Student: A glutamate on one helix of this target catches my eye, an acid in a patch rich in lysine and arginine. Here are the sequences.
Target, an ArnR1-like winged helix-turn-helix domain-containing protein from Nitrososphaerota: MKYRSRTDITAQILEAANGGCTKAKIMYRTFLSYVQLRHYFVLLVEKDLLEYDGATQTYKTTDKGHRFIQAYNQIGGFIAARQERRGQQYQRAFKTR
Starting antibody Fv, heavy then light variable domain: VH: QVQLQQSGADLVRPGASVKLSCTASGFLIINNVMHWVKQRPEQGLEWIGRIDPGDGSTKYAPKFQDKATLTADTSSNTAYLQLSSLTSEDTAVYYCGRNALLISWGQGTTLTVSS VL: DIVMTQSQKLMSTSVGDRVSITCKASQIADGSLAWYQQKPGQSPKPLIYLADERHTGVPDRFTGSGSGTDFTLTINNVQSDDLADYFCLQLIQTPLTFGAGTKLELK

Folding the sequences together gives this model.
């Protein structure tokens, strides 16, 4: 299983939190342990990429977080082999080690 | 080893400005968020704000928005807190901190504002 | 702003005792809470982050617990070296806010 960089995991969390999402659902979508996710939440909230809404108990990707995702996808597009193996590229991008 | 070395104690007059420094060793501030905290004996700890030296963005507590200016110089690995229009209420110990997953504090800078 | 309340300003104890220091957040903090120890003339020293994770080098007699709005720092087998002020801090929303502190002293 291929490992994920901190940048890859950040993008996955921010994508999962788009529009607002509970911690449990983000954890399920990103395949992170509870401890790992809590550490990322502190980091991402501190960087203003993610925000917490106490009333709904959800995390939501900020405007800055969306710009991060756009930049991340542009960089991924440059280095990914996009020829006839697009489906394999999506599978590889979501694998972890 | 991670260390945050702050500038020395300062005695200033009301109405002046001061710029306090916090130099990091053992990590690069461009990869971290730097925080500033004010402490007075009877008022406890108050968060002033934070700066992300990587993109220059800042956030301030509302109380300090017109008092404090946070800057950083990544080439010298140093964060700065500038305080303007000093009054006796600004007499305090000021700490810088690395916050993220690893929390480190500087030794503090004592600022005395006296007429 | 999230208000952090430490209802006990002063706690008296004896060496060997178990002490619990509480911190209540005015809103759910989702476990983004830290504890600090401060001795006179020193900067704060991190003890606990994420409500229940000890910082490197902190003895295991210090434990953090709690969730939602109610958090506790427990010191088992209190030592004379543990006499200090203890502060909680919420990290979930700006402005970041500290509790007013709890001073631990010997009887």
């Amino acid at each position: 299983m291929k490992y994920r960089s901190r940048t890859d995991i950040t993008a996955q969390i921010l994508e999962a939190a788009n529009g607002g999402c509970t911690k449990a659902k983000i954890m399920y979508r990103t395949f992170l342990s509870y401890v790992q996710l809590r550490h990322y939440f502190v980091l991402l909230v501190e960087k203003d990429l993610l925000e917490y809404d106490g009333a709904t108990q959800t995390y939501k990707t900020t405007d800055k977080g969306h710009r991060f995702i756009q930049a991340y996808n542009q960089i991924g597009g440059f280095i990914a082999a996009r020829q006839e193996r697009r489906g394999q590229q999506y599978q590889r991008a979501f694998k972890t080690r | 080893q991670v260390q945050l070395q702050q500038s020395g104690a300062d005695l200033v007059r009301p109405g002046a400005s001061v710029k306090l420094s916090c130099t990091a060793s053992g990590f690069l501030i461009i990869n971290n968020v730097m925080h500033w905290v004010k402490q007075r004996p009877e008022q406890g700890l108050e968060w002033i704000g934070r700066i992300d030296p990587g993109d220059g963005s800042t956030k301030y507590a509302p109380k300090f928005q017109d008092k404090a200016t946070l800057t950083a110089d990544t080439s010298s690995n140093t964060a700065y807190l500038q305080l303007s229009s000093l009054t006796s209420e600004d007499t305090a110990v000021y700490y810088c901190g690395r916050n993220a997953l690893l929390i480190s504090w500087g030794q503090g800078t004592t600022l005395t504002v006296s007429s | 702003d999230i208000v952090m309340t430490q209802s006990q300003k002063l706690m008296s104890t004896s060496v060997g005792d178990r002490v619990s220091i509480t911190c209540k957040a005015s809103q759910i903090a989702d476990g983004s809470l830290a504890w600090y120890q401060q001795k006179p003339g020193q900067s704060p020293k991190p003890l606990i982050y994420l409500a229940d994770e000890r910082h490197t080098g902190v003895p295991d007699r210090f434990t953090g617990s709690g969730s939602g709005t109610d958090f506790t720092l427990t010191i088992n087998n209190v030592q004379s070296d543990d006499l200090a002020d203890y502060f909680c801090l919420q990290l979930i929303q700006t402005p970041l806010t500290f509790g007013a502190g709890t001073k631990l002293e010997l009887k």

Tutor: That is Glu46. Everything here, structures and binding effects alike, is computed; nothing was measured. Numbers simply count along each chain. In the starting model, heavy His35 hydrogen-bonds to Glu46, and heavy Arg50 packs on it while pairing with target Asp48. Binder acids face the basic residues: heavy Asp52 meets Lys47, heavy Asp55 meets Lys64, light Asp30 meets Lys23, and light Asp52 and Glu53 meet Arg38. Each edit is tried on the incumbent, the best design so far.

Student: Step 1 changes heavy aspartate 52 to phenylalanine and light leucine 50 to tyrosine. Asp52 has its salt bridge to Lys47; Leu50 packs on Arg38 and His39, with a backbone hydrogen bond to Arg38. What happens?

Tutor: It ranks about level, so the starting design remains the incumbent. Phe52 packs on Lys47, and Tyr50 keeps Leu50's contacts and adds Val42. The new packing may offset the lost charge pair.

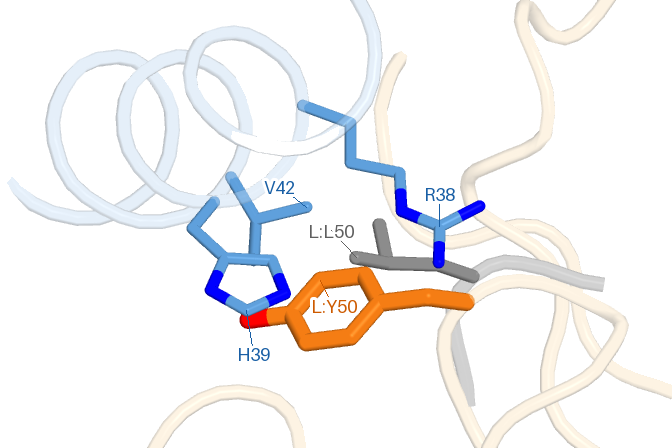
Light leucine 50 to tyrosine, old side chain gray and new one orange, near target Arg38, His39 and Val42 in blue. In every panel, a dashed line is a polar contact in that particular model; the text counts only contacts that most of the models share.

Student: Step 2 takes heavy serine 57 to aspartate and heavy asparagine 99 to tyrosine. Ser57 only grazes Lys64, and Asn99 only grazes Glu46.

Tutor: The pair is predicted to bind far worse, and the incumbent stays. The model can't place either new side chain reliably, so the contacts don't explain the drop. An acid near Lys64 sounds helpful, but evidently that isn't enough here.

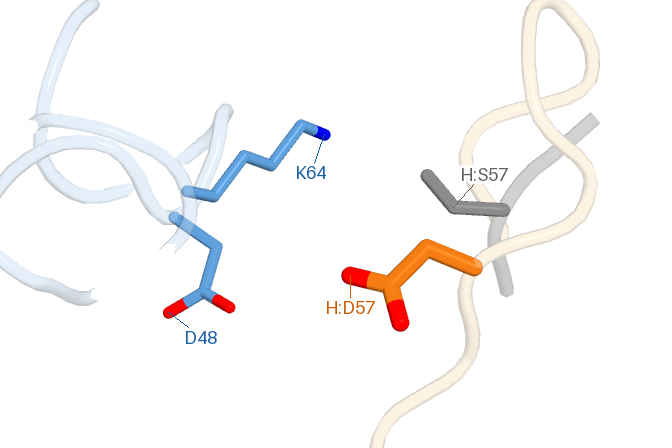
Heavy serine 57 to aspartate, with target Asp48 and Lys64.

Student: Step 3 changes heavy valine 33 to lysine and light glutamate 53 to serine. Val33 packs on Glu46 and Lys47; Glu53 has a salt bridge to Arg38 and a hydrogen bond to His39.

Tutor: The predicted effect is strongly negative; the incumbent holds. Neither new residue has a trustworthy placement. A likely factor is charge: one edit brings a positive group near Lys47, the other removes a negative one from Arg38. Their shares can't be separated.

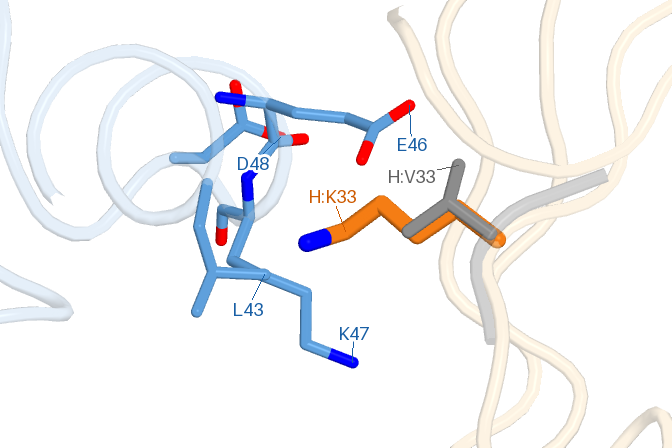
Heavy valine 33 to lysine, laid onto the earlier design's pose, with target Leu43, Glu46, Lys47 and Asp48.

Student: Step 4 is light aspartate 30 to methionine with light isoleucine 92 to arginine. Asp30 pairs with Lys23, hydrogen-bonds to Tyr59 and packs on both, as well as on Tyr52. Ile92 packs on Tyr52 and Tyr59.

Tutor: This ranks far worse, leaving the incumbent in place. Again the new contacts are unreadable. Methionine can't replace the charge facing Lys23, which probably hurts, though the arginine may share the blame.

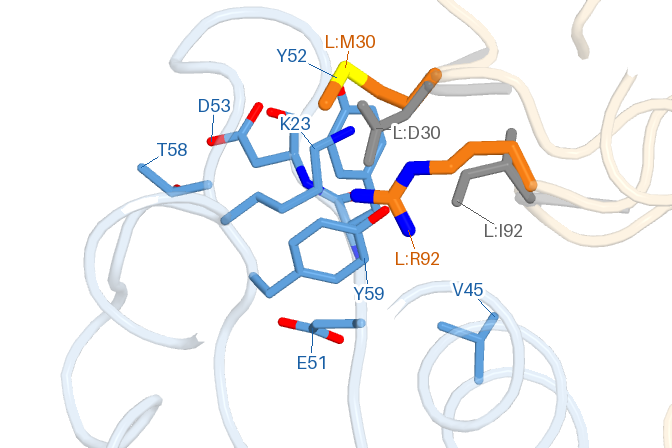
Light aspartate 30 to methionine and light isoleucine 92 to arginine, laid onto the earlier design's pose, with target Lys23, Val45, Glu51, Tyr52, Asp53, Thr58 and Tyr59.

Student: Step 5 revisits light 30, aspartate to glutamate, alongside heavy methionine 34 to leucine. Asp30's contacts are as before; Met34 has no steady target contact.

Tutor: The pair ranks better and becomes the incumbent. Glu30 keeps the Lys23 salt bridge, loses the Tyr59 bond and gains a backbone hydrogen bond to Tyr34. Nearby, light Gln27 now packs on Gly54, light Ile92 reaches Phe41, and light Gln93 bonds to the backbone of Gly54 instead of Tyr52. Keeping the acid fits the result, but doesn't explain the gain, and Leu34 still touches nothing steadily.

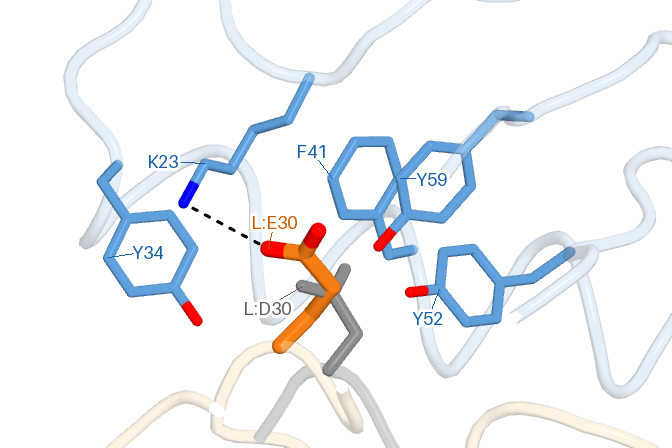
Light aspartate 30 to glutamate, with target Lys23, Tyr34, Phe41, Tyr52 and Tyr59.

Student: Step 6 is a single edit, heavy aspartate 55 to asparagine. Asp55 holds the salt bridge to Lys64.

Tutor: It is predicted to bind far worse, so the incumbent is unchanged. Asparagine is nearly the same size but uncharged, so losing the attraction to Lys64 is the likely reason, although its own pose is unreliable.

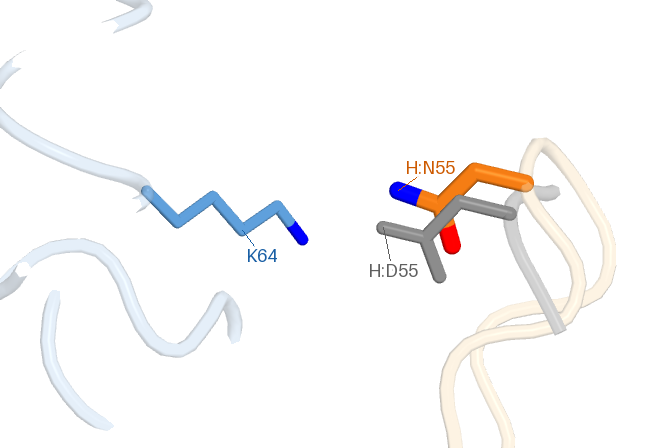
Heavy aspartate 55 to asparagine, with target Lys64.

Student: Step 7 changes heavy asparagine 99 to methionine. Asn99 just brushes Glu46.

Tutor: The predicted effect is positive, and this is the new incumbent. Met99 itself still just brushes Glu46. The changes are next door: heavy Leu101 packs on His39 and Leu43, and light Leu50 on Val42, while heavy Ala100 loses its backbone hydrogen bond to Glu46. The added hydrophobic contact may outweigh that loss.

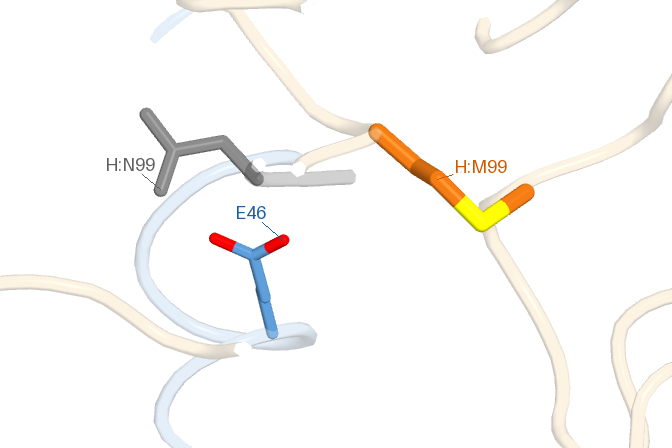
Heavy asparagine 99 to methionine, with target Glu46.

Student: Step 8 takes heavy leucine 101 to glutamine and light serine 32 to phenylalanine. Leu101 packs on His39, Val42 and Leu43; Ser32 grazes Val42.

Tutor: It ranks worse, and the incumbent stays. Phe32 packs on Arg38, Phe41 and Val42, but Gln101 has no steady contact. Ala100 regains its bond to Glu46, and Gln93 swaps Gly54's backbone for Tyr52's. Losing Leu101's greasy contact is a plausible cause, though the edits came together.

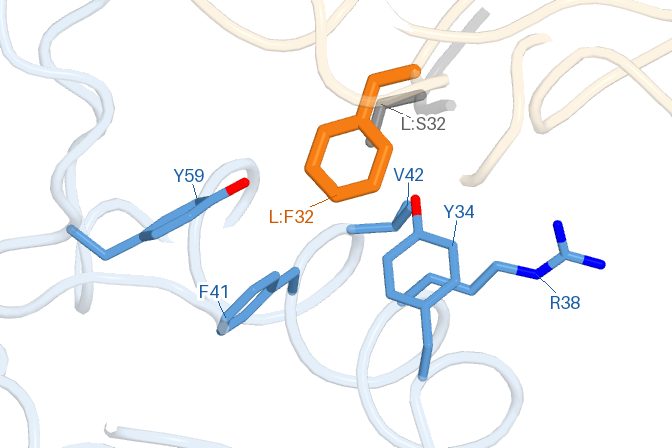
Light serine 32 to phenylalanine, with target Tyr34, Arg38, Phe41, Val42 and Tyr59.

Student: Step 9 is light glycine 31 to aspartate. Gly31 hardly meets Tyr34.

Tutor: No real change in rank, so the incumbent is kept. Asp31 gains a salt bridge to Arg38 and a hydrogen bond to Tyr34, yet Gln27 loses Gly54 and light Ile28 loses a backbone bond to Tyr52. Gains and losses may cancel.

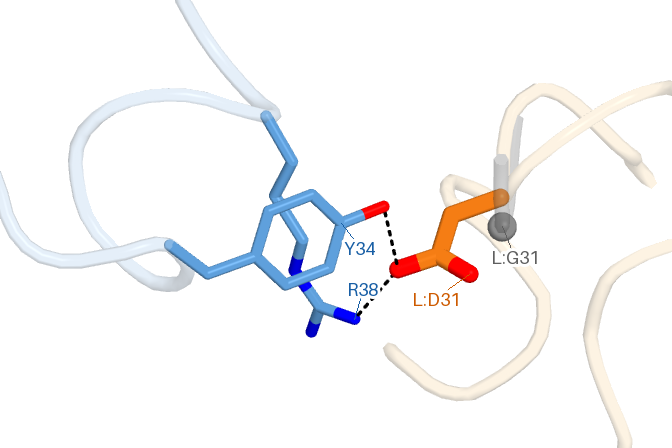
Light glycine 31 to aspartate, with target Tyr34 and Arg38.

Student: Step 10 changes light glutamine 27 to valine. Gln27 packs on Gly54 and hydrogen-bonds to the backbone of Ala55.

Tutor: It comes out about even, and the incumbent remains. Val27 keeps the packing but not the hydrogen bond, which suggests that bond contributes little.

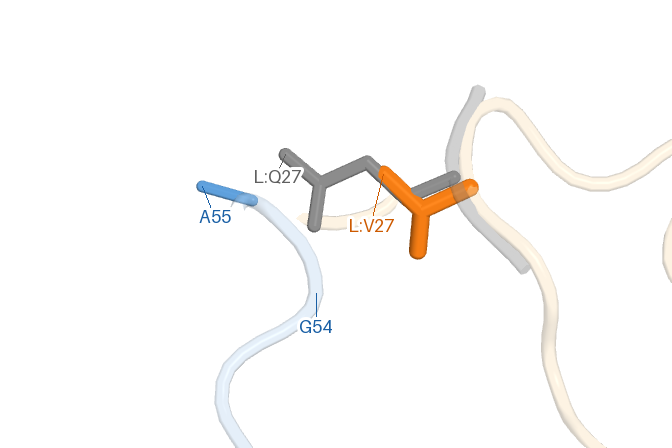
Light glutamine 27 to valine, with target Gly54 and Ala55.

Student: Step 11 pairs heavy methionine 99 to aspartate with light glutamate 30 to aspartate. Met99 skims Glu46; Glu30 pairs with Lys23 and packs on it and Tyr52.

Tutor: The pair ranks far worse; the incumbent survives. Asp30 still pairs with Lys23 and regains Tyr59. Asp99, however, sits near Glu46, acid beside acid, and Leu101 loses His39 and Leu43. Repulsion is the likelier culprit, but the edits aren't separated.

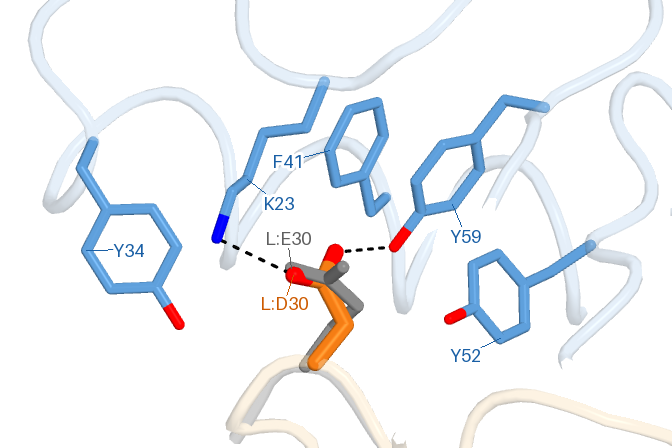
Light glutamate 30 to aspartate, with target Lys23, Tyr34, Phe41, Tyr52 and Tyr59.

Student: Step 12 is heavy arginine 50 to phenylalanine. Arg50 hydrogen-bonds to the backbone of Val45 and Glu46 and packs on Glu46.

Tutor: It is predicted to bind far worse, and the incumbent stands. Phe50 only skims Glu46 and Asp48. It has neither the charge nor the hydrogen-bonding groups of arginine, which probably accounts for the fall.

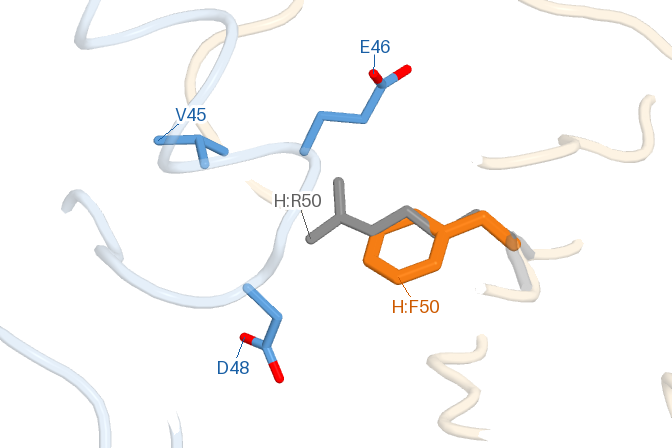
Heavy arginine 50 to phenylalanine, with target Val45, Glu46 and Asp48.

Student: Step 13 changes light glutamine 93 to arginine. Gln93 hydrogen-bonds to the backbone of Gly54.

Tutor: The rank barely moves, so the incumbent stays. Arg93 bonds to the backbone of Tyr52 instead. One polar side chain seems able to stand in for the other.

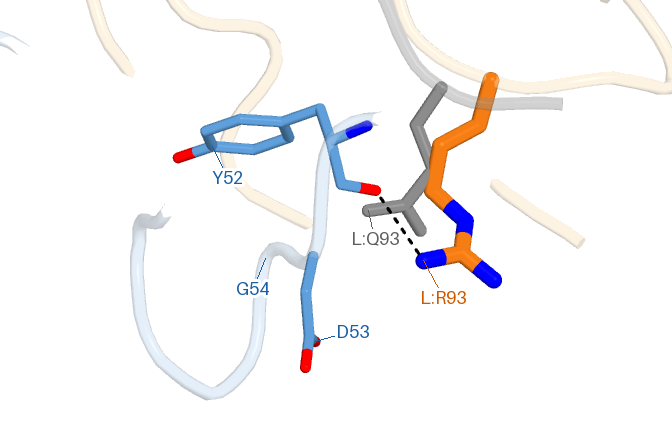
Light glutamine 93 to arginine, with target Tyr52, Asp53 and Gly54.

Student: Step 14 takes light alanine 29 to phenylalanine and light histidine 55 to asparagine. Neither old residue touches the target steadily.

Tutor: This ranks better and becomes the incumbent. Phe29 packs on Tyr52, a plausible aromatic gain, while Asn55 still makes no steady contact. Glu30 gives up its packing on Lys23 and Tyr52 but keeps the salt bridge. The pair was not split, so the credit stays shared.

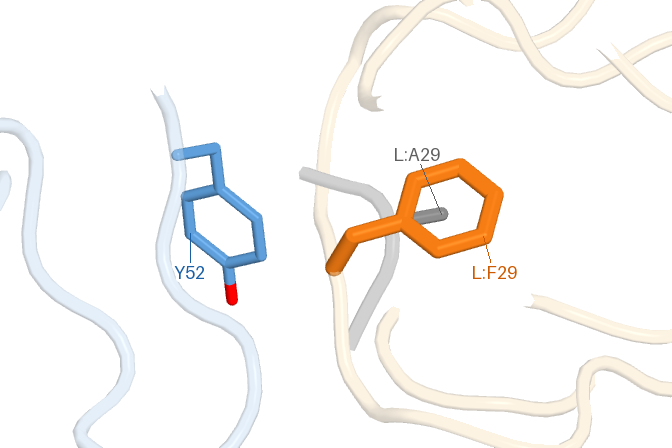
Light alanine 29 to phenylalanine, with target Tyr52.

Student: Step 15 combines light serine 32 to phenylalanine with light glutamate 53 to arginine. Ser32 scarcely meets Val42; Glu53 pairs with Arg38, packs on it and hydrogen-bonds to His39.

Tutor: It ranks worse, and the incumbent is kept. Phe32 packs on Phe41, Val42 and Val45, but Arg53 puts positive charge near Arg38, a likely penalty.

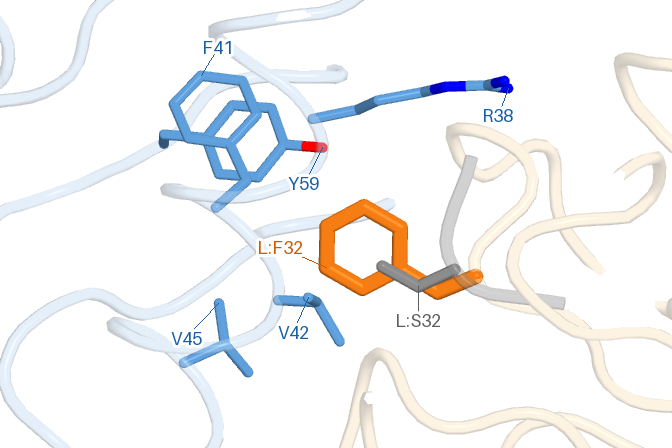
Light serine 32 to phenylalanine, with target Arg38, Phe41, Val42, Val45 and Tyr59.

Student: So which design finishes on top?

Tutor: The one from step 14, which ranks far better than the start. It carries heavy Leu34 and Met99, and light Phe29, Glu30 and Asn55.
Final design: VH: QVQLQQSGADLVRPGASVKLSCTASGFLIINNVLHWVKQRPEQGLEWIGRIDPGDGSTKYAPKFQDKATLTADTSSNTAYLQLSSLTSEDTAVYYCGRMALLISWGQGTTLTVSS VL: DIVMTQSQKLMSTSVGDRVSITCKASQIFEGSLAWYQQKPGQSPKPLIYLADERNTGVPDRFTGSGSGTDFTLTINNVQSDDLADYFCLQLIQTPLTFGAGTKLELK

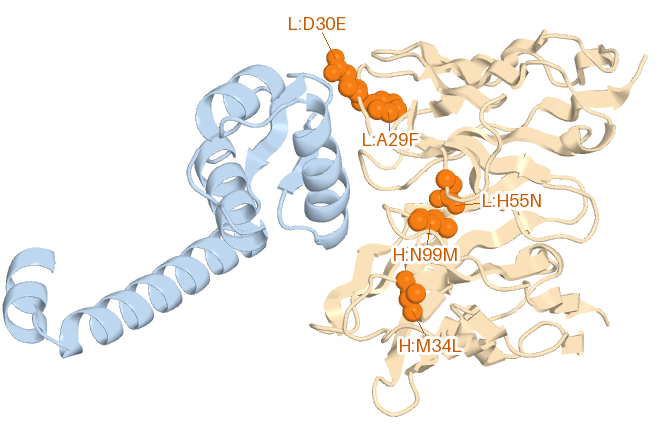
The whole final complex, target pale blue and binder pale orange, with side chains that differ from the start as orange spheres.

Student: What does this target want from a binder?

Tutor: The predictions favor matching its charges. The clearest cases are single edits: an acid at heavy 55 for Lys64, and arginine at heavy 50 for the Val45–Glu46 backbone. Light 30 suits an acid facing Lys23, and light 53 a glutamate facing Arg38 and His39, though their failed replacements came in pairs. Hydrophobic side chains fit at heavy 101, against His39, Val42 and Leu43, and at light 92, against Tyr52 and Tyr59; an aromatic at light 29 may help on Tyr52. Methionine suits heavy 99. Light 27, 31 and 93 tolerate the changes tried. Best avoided are an acid near Glu46 and added positive charge near Lys47 or Arg38, with the caution that those tests were all paired. Extra contact alone is no guarantee: phenylalanine at light 32 gained packing in two pairs, and both ranked worse.